# Side-chain swaps in a nanobody against a bacterial putative zinc-finger protein

The target was a bacterial putative zinc-finger domain-containing protein, possibly a single domain of it: MRCGDYGRLIAWVCGEVPEAERARIEAHLEECAACRREAGELETLIHLMQTDESVEAPPEVRAAVLRLFEASRGATASGIRRWIASLVRDTWARPAVAGVRGQGEAARQMLYRGGGYEIVLALEPIEGKRVRLIGQILPLSDRPEEVAGREVFLRRGREPIAQGRTNHLGEFEFAAIPEGIYQWEIRLEGEEVWIPQLDVRTRVRH

The starting nanobody, numbered sequentially rather than by an antibody scheme, was: QVQLVESGGGLVQAEGSLRLSCLVSGDVKNILLMGWYRQAPGKQREFVARINLNGSTTYADSVRGRFTISKDNSKKTLYLQMGSLQPEDTAVYYCRLTSYDDYWGQGTQVTVSS

Modelled complex:
Amino acid sequence: MRCGDYGRLIAWVCGEVPEAERARIEAHLEECAACRREAGELETLIHLMQTDESVEAPPEVRAAVLRLFEASRGATASGIRRWIASLVRDTWARPAVAGVRGQGEAARQMLYRGGGYEIVLALEPIEGKRVRLIGQILPLSDRPEEVAGREVFLRRGREPIAQGRTNHLGEFEFAAIPEGIYQWEIRLEGEEVWIPQLDVRTRVRH
Amino acid sequence: QVQLVESGGGLVQAEGSLRLSCLVSGDVKNILLMGWYRQAPGKQREFVARINLNGSTTYADSVRGRFTISKDNSKKTLYLQMGSLQPEDTAVYYCRLTSYDDYWGQGTQVTVSS
């Protein structure tokens, strides 16, 4: 039988609890071998997640950890929780041989992570220095309904320059976007996830 | 094997200071808490101070402001700096390490004379 809130153990391991709550958790850990085991396993898992991105964690643990770290840095605006997604991976490598990458595949792929979500983006060059932007939002909780039918915006300044909606798999597309730097946003249930500087380019600058 | 070896105890006059050390020997994974407990003659063992994996500290009210717990991970050593010592601080002081398992030292005597 579990003795404590799993989310509290995660927060404690991460150093994100108030002093009074910290003392109660620690007193319990000194007396409960089961919670010590869970806290030790969480500490190991969180350390591995921070140092080895190939390590799989239970979806609820991953989501809770990411929300805790980002909440301590993020701003809440207008009563809606806003998360900032960070670039994790970008396949835009310097081309060694032109043309090999253009065999029907996306020219550039990016992975962003924030707020308990991953945003996978693929950029395909099209005519006129425009880019086809294809994306998919993946909830780390493994609950796809969280990202189905959600509004997605691409912005430069206050007004959106493009707007779309995710399908039942969290997929969206912007068919023809001029190359440039944009703000990207998805609106979710009671929260938003933002990419403040999304680099929508498929060609080396200059 | 994991062993905790305390040192730094002894006899000291009231208002004096001592620094206790606890050396951790052996490999211990997932150290969650380290701390000091004490047991005076005829009394139950009582909590003194604790430091967690993030470096946050907690003190018993009777020692707050007089004692300071710290650790040096590179030396695998836990410390207790004791100041403004009083005769009621006389006890055997035990080092404790909490991980998956719970480890105790053999203790070091602190005697404070008036």

All structures and effects of sequence changes were inferred from computational prediction, not measured.

## Arginine 96 to leucine

The first round changed arginine 96 to leucine in CDR3. The arginine had packed against target Glu30, salt-bridged to it and hydrogen-bonded to its backbone. The predicted interface was likely worse than that of the parent, the best design so far. The nanobody docked differently, with the leucine against target Ala96, suggesting that the charge pair had helped hold the original pose.

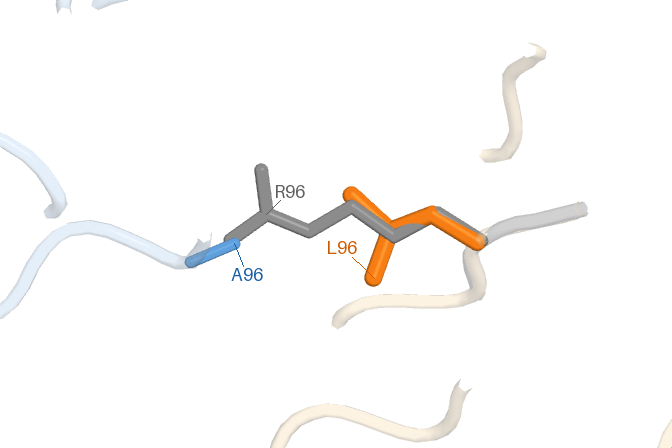
Arginine 96 to leucine near target Ala96, with the old binder laid onto the new pose (old side chain gray, new orange, target residues blue). Dashes in these pictures mark polar contacts in a single prediction; the discussion ignores those that don't recur across predictions.

## Leucine 32 to alanine, asparagine 54 to aspartate

Leu32 in CDR1 had rested on target Trp12, Arg36 and Ala39, while Asn54 in CDR2 hydrogen-bonded to the target backbone at Trp12 and Val13. Per the model, the swaps probably lowered affinity greatly. No reliable pose emerged. Alanine offers less nonpolar surface and aspartate lacks asparagine's hydrogen-bond donor, so either could have been responsible.

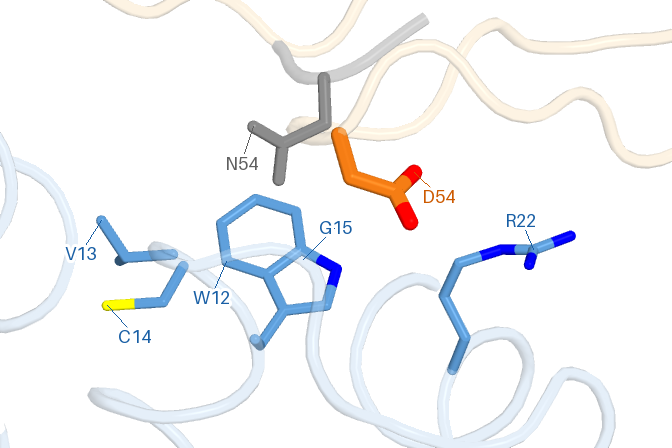
Asparagine 54 to aspartate, laid onto the parent's pose near target Trp12 and Val13.

## Serine 56 to alanine

Ser56 in CDR2 had lain against target Arg22. Predicted affinity went up, and the variant became the parent. Alanine kept that contact, although binder Leu53 lost its packing on target Val13. A methyl group may suit arginine's aliphatic stem better than a hydroxyl does.

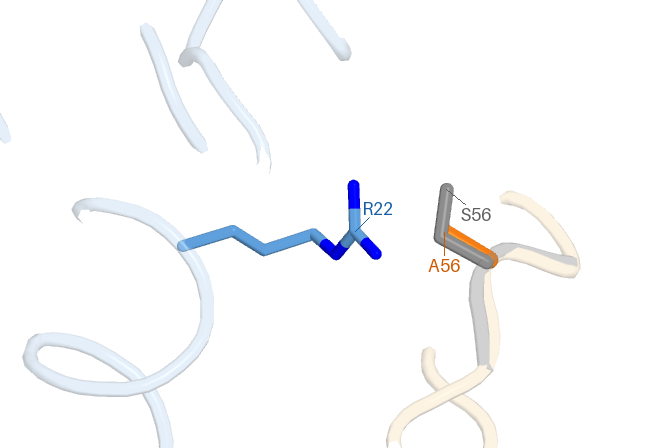
Serine 56 to alanine beside target Arg22.

## Serine 99 to tyrosine, tyrosine 100 to glycine

In CDR3, the backbone of Ser99 had hydrogen-bonded to target Arg36, and Tyr100 had covered target Arg37 and Gly40. The predicted interface was likely far worse than the parent's. The model could not place the variant confidently; added bulk at 99 or lost packing at 100 might explain this.

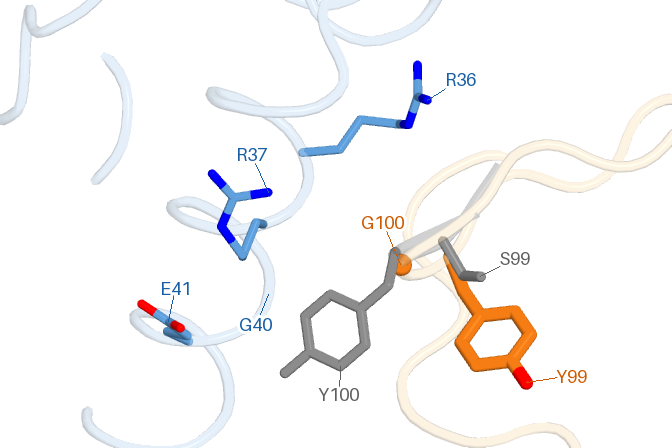
Serine 99 to tyrosine and tyrosine 100 to glycine, laid onto the parent's pose near target Arg36 and Arg37.

## Leucine 33 to phenylalanine, asparagine 54 to arginine

Leu33 in CDR1 had sat against target Trp12, Glu26 and Glu30, and Asn54 had bonded to the target backbone. According to the model, the pair probably weakened binding sharply. No dependable complex formed, perhaps because one or both larger side chains did not fit around target Trp12.

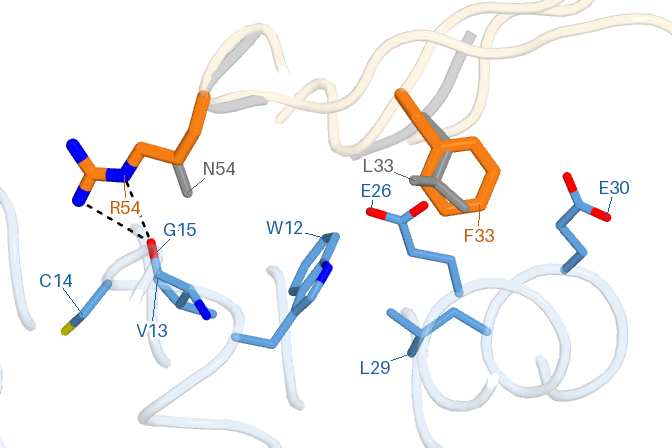
Leucine 33 to phenylalanine and asparagine 54 to arginine near target Trp12, Val13 and Glu26.

## Serine 99 to lysine

This round changed Ser99 alone, whose backbone had bonded to target Arg36. Predicted affinity fell steeply. Lysine only grazed Arg36, which now bonded to the backbone of binder Tyr100, and binder Asn30 stopped packing on target Gly40. A positive charge was plausibly unwelcome near the target's arginines.

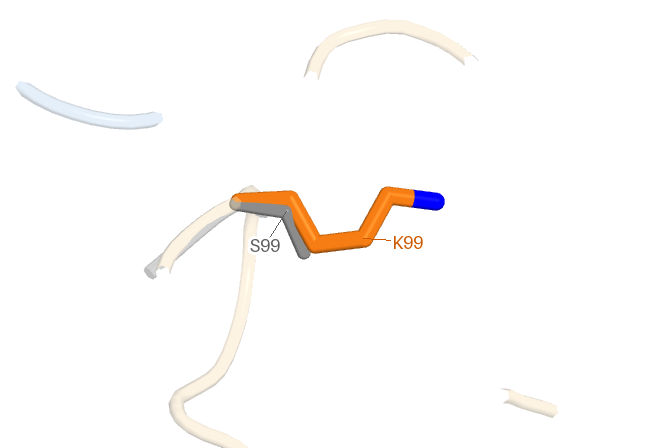
Serine 99 to lysine, with no target residue close enough to be drawn.

## Leucine 33 to arginine, tyrosine 100 to tryptophan

Leu33 had touched target Trp12, Glu26 and Glu30, and Tyr100 had touched target Arg37 and Gly40. The modelled interface was likely much poorer than the parent's, and the pose was uncertain. Arginine might have paired with the glutamates, but either enlargement could have disrupted the fit.

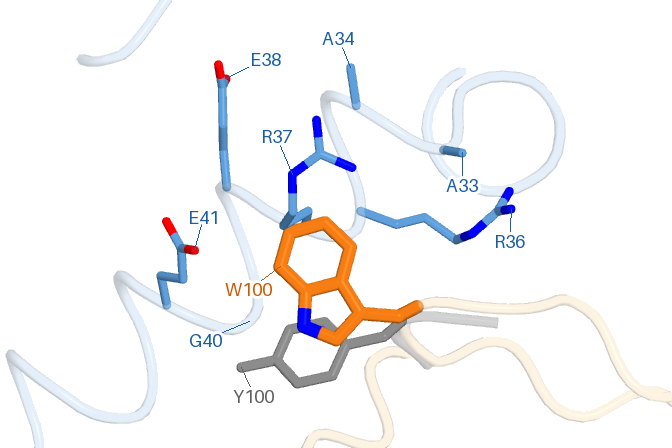
Tyrosine 100 to tryptophan, laid onto the parent's pose near target Arg36, Arg37 and Gly40.

## Asparagine 52 to threonine

Asn52 in CDR2 had packed on target Trp12 and hydrogen-bonded to target Glu26. Per the model, this single swap probably cost a great deal of affinity. No trustworthy pose remained. Threonine, shorter and branched, may have been unable to serve both partners.

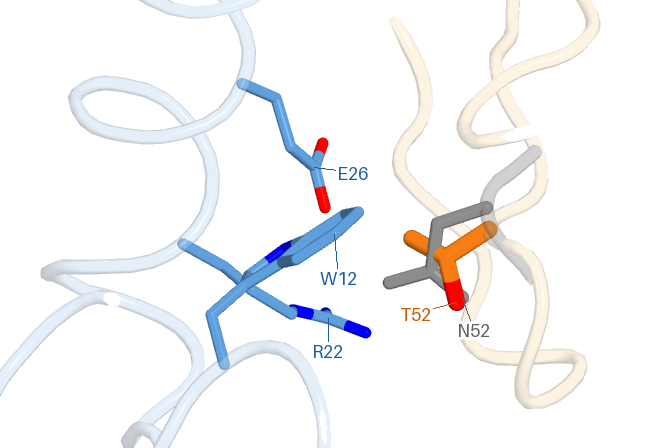
Asparagine 52 to threonine near target Trp12 and Glu26.

## Leucine 32 to isoleucine, leucine 53 to phenylalanine

Leu32 had spanned target Trp12, Arg36 and Ala39, while Leu53 in CDR2 touched target Trp12 and Glu43. Predicted affinity went down. Phenylalanine kept its predecessor's partners and added target Val13, but isoleucine retained only Arg36. Binder Asn30 and Asn54 each lost hydrogen bonding, while binder Arg50 and Arg64 found new polar partners. Isoleucine's earlier branching may have fitted poorly, though the swaps were not separated.

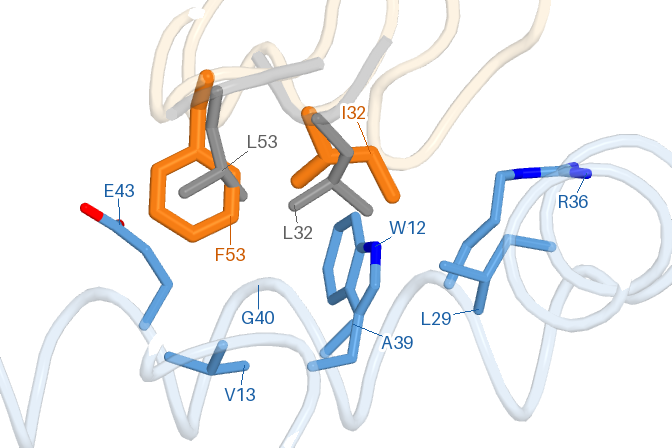
Leucine 32 to isoleucine and leucine 53 to phenylalanine near target Trp12, Val13 and Arg36.

## Threonine 98 to leucine, tyrosine 100 to glutamate

In CDR3, Thr98 had leaned on target Arg36, and Tyr100 on target Arg37 and Gly40. The predicted interface was likely better than the parent's, and both swaps were carried forward. Leucine reached target Glu30 as well as Arg36. Glutamate packed against and salt-bridged to Arg37, and its backbone bonded to Arg36. Binder Thr58 gained a hydrogen bond to target Arg22, while binder Leu33, Arg50 and Arg96 stopped packing on Glu30. Longer nonpolar reach, complementary charge or both could account for the gain.

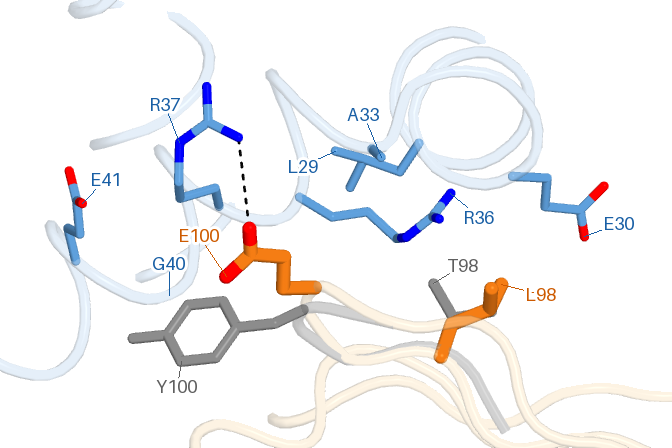
Threonine 98 to leucine and tyrosine 100 to glutamate near target Glu30, Arg36 and Arg37.

## Leucine 32 to threonine

In the new parent, Leu32 still bridged target Trp12, Arg36 and Ala39. The model indicated that the swap probably reduced affinity severely. Threonine reached only Trp12, binder Leu33 lost that same partner, and binder Asn30 lost hydrogen bonds to target Gly40 and Glu43. The leucine thus appeared to steady its CDR1 neighbours.

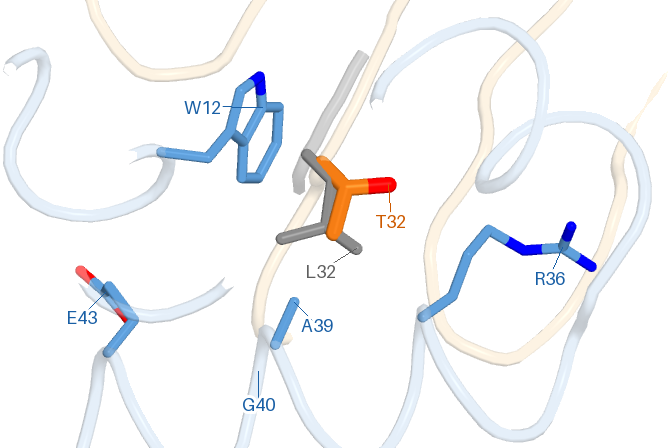
Leucine 32 to threonine near target Trp12, Arg36 and Ala39.

## Leucine 32 to glycine

This round removed the same bridging side chain entirely. Predicted affinity dropped sharply. Glycine made no lasting contact, and binder Asn30 lost its hydrogen bonds to target Gly40, Glu43 and Thr44. New CDR2 packing on target Val13 and Gly15 apparently could not offset an emptied site and a probably looser loop.

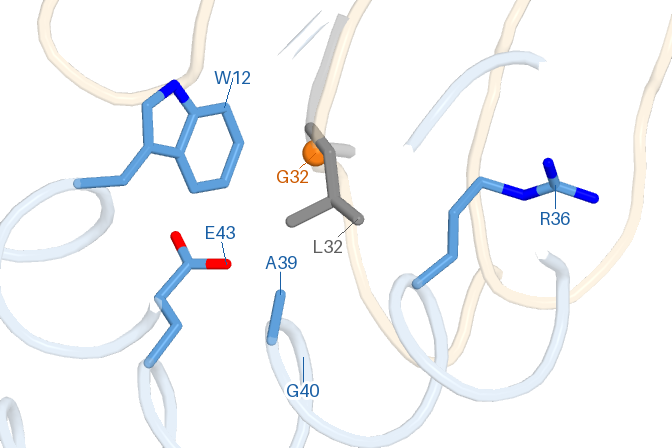
Leucine 32 to glycine near target Trp12, Ala39 and Gly40.

## Leucine 53 to alanine, leucine 98 to asparagine

Leu53 had packed on target Trp12 and Glu43, and Leu98 on target Glu30 and Arg36. The predicted interface was likely worse than the parent's. Asparagine kept both partners, and binder Arg96 gained salt bridges to target Glu30 and Glu31. Alanine, however, merely brushed Glu43, and binder Asn52 and Asn54 lost contacts with Trp12. Reduced cover over the tryptophan was a plausible cause, though not an isolated one.

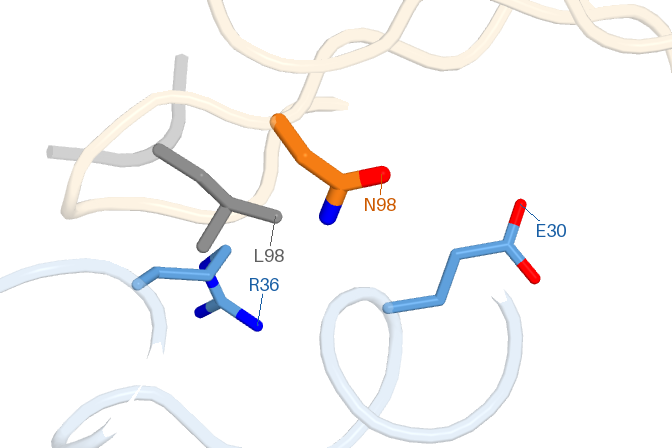
Leucine 98 to asparagine beside target Glu30 and Arg36.

## Leucine 53 to alanine, threonine 57 to proline

Leu53 had lain on target Trp12 and Glu43, and the backbone of Thr57 in CDR2 had bonded to target Arg22. Per the model, these swaps probably lowered affinity. Proline preserved the backbone bond, but alanine again left Trp12, as did binder Asn52. The repetition pointed towards the alanine without clearing the proline.

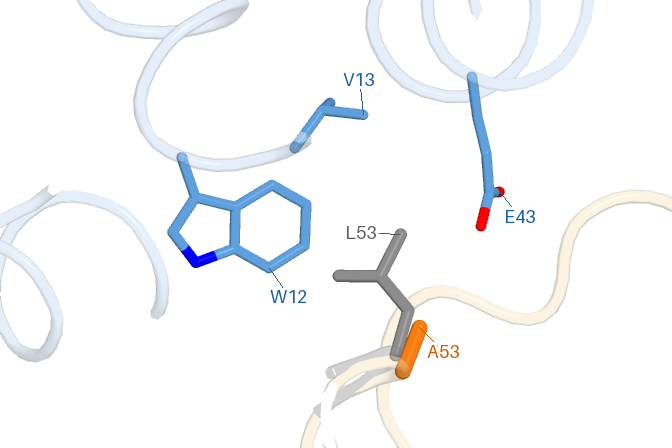
Leucine 53 to alanine near target Trp12, Val13 and Glu43.

## Leucine 33 to tyrosine

In this parent, Leu33 had touched target Trp12 and Glu26. Predicted affinity went down substantially. Tyrosine kept Glu26 and both packed on and hydrogen-bonded to target Glu30, but abandoned Trp12. Binder Asn54 lost its bond to the Trp12 backbone, and binder Thr58 its bond to target Arg22. Despite gains elsewhere, the larger ring seemed to unsettle the fit around the tryptophan.

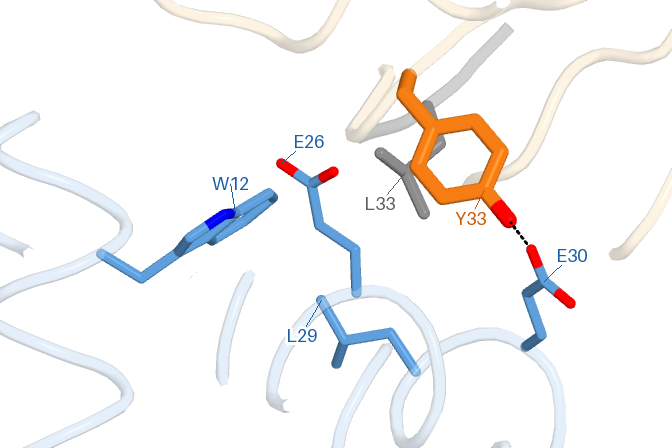
Leucine 33 to tyrosine near target Trp12, Glu26 and Glu30.

## Leucine 32 to tryptophan, leucine 33 to tryptophan

Both leucines had met target Trp12, with Leu32 also on target Arg36 and Ala39 and Leu33 on target Glu26. The predicted interface was likely far inferior to the parent's. No convincing pose was found, presumably because the site could not accommodate two adjacent indole rings.

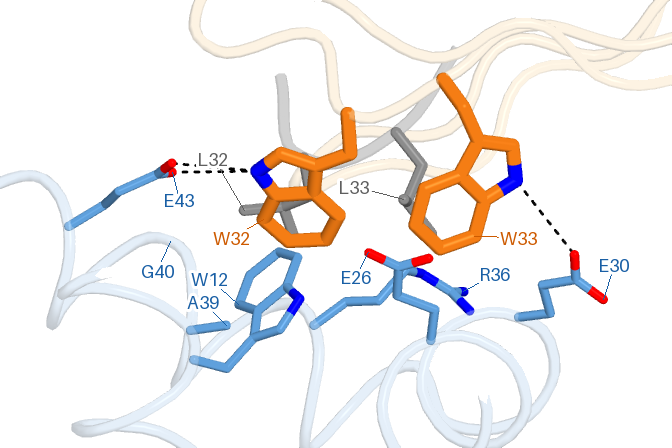
Leucine 32 to tryptophan and leucine 33 to tryptophan near target Trp12, Glu26 and Arg36.

## Asparagine 52 to leucine, serine 99 to glycine

Asn52 had engaged target Trp12 and Glu26, and the Ser99 backbone had bonded to target Arg36. By the model's account, the pair probably cut affinity heavily. The placement was unresolved. Leucine's side chain cannot hydrogen-bond to Glu26, and glycine may have loosened CDR3; either could have contributed.

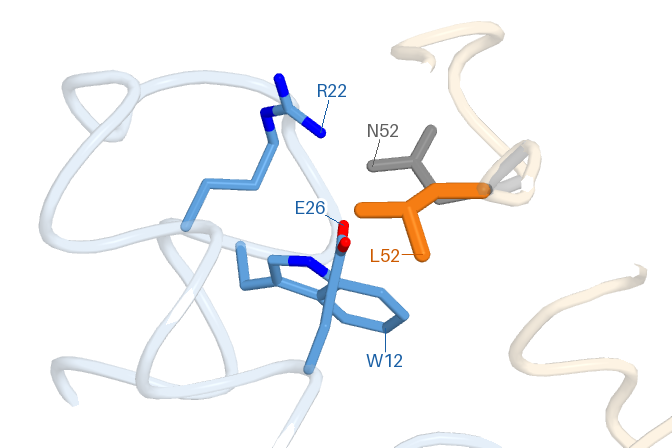
Asparagine 52 to leucine, laid onto the parent's pose near target Trp12 and Glu26.

## The resulting design and the target's preferences

The best design combined serine 56 to alanine, threonine 98 to leucine and tyrosine 100 to glutamate. It was predicted to bind far better than the starting nanobody, with moderate confidence in the interface.

Its sequence was: QVQLVESGGGLVQAEGSLRLSCLVSGDVKNILLMGWYRQAPGKQREFVARINLNGATTYADSVRGRFTISKDNSKKTLYLQMGSLQPEDTAVYYCRLLSEDDYWGQGTQVTVSS

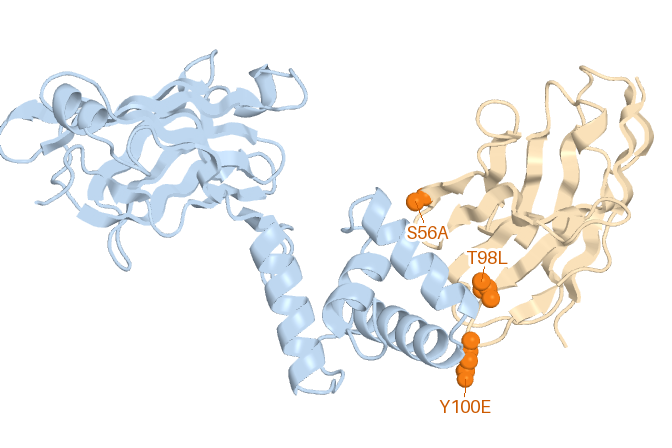
The whole final complex, with the target pale blue, the binder pale orange and side chains differing from the start as orange spheres.

The predictions favored a close-fitting cluster around target Trp12: leucines at binder positions 32, 33 and 53, with asparagines at 52 and 54 bonding to target Glu26 and the target backbone. Support was most direct for Leu32, Leu33 and Asn52, where single swaps brought large predicted losses; positions 53 and 54 changed only alongside others.

Around this cluster, they favored a small nonpolar residue at binder position 56 against target Arg22, serine at 99, and the pairing of leucine at 98 with glutamate at 100 along the target helix bearing Arg36 and Arg37. Arginine at 96 was preferred to leucine, although it made no steady contact in the final model. Binder Asn30, Tyr37 and Arg50, never varied, supplied polar contacts to target Glu26, Glu30, Glu43 and Thr44.

The predictions disfavored shrinking or reshaping binder Leu32, enlarging Leu33, replacing Asn52 and placing lysine at 99. New polar contacts elsewhere did not rescue variants that gave up packing on target Trp12.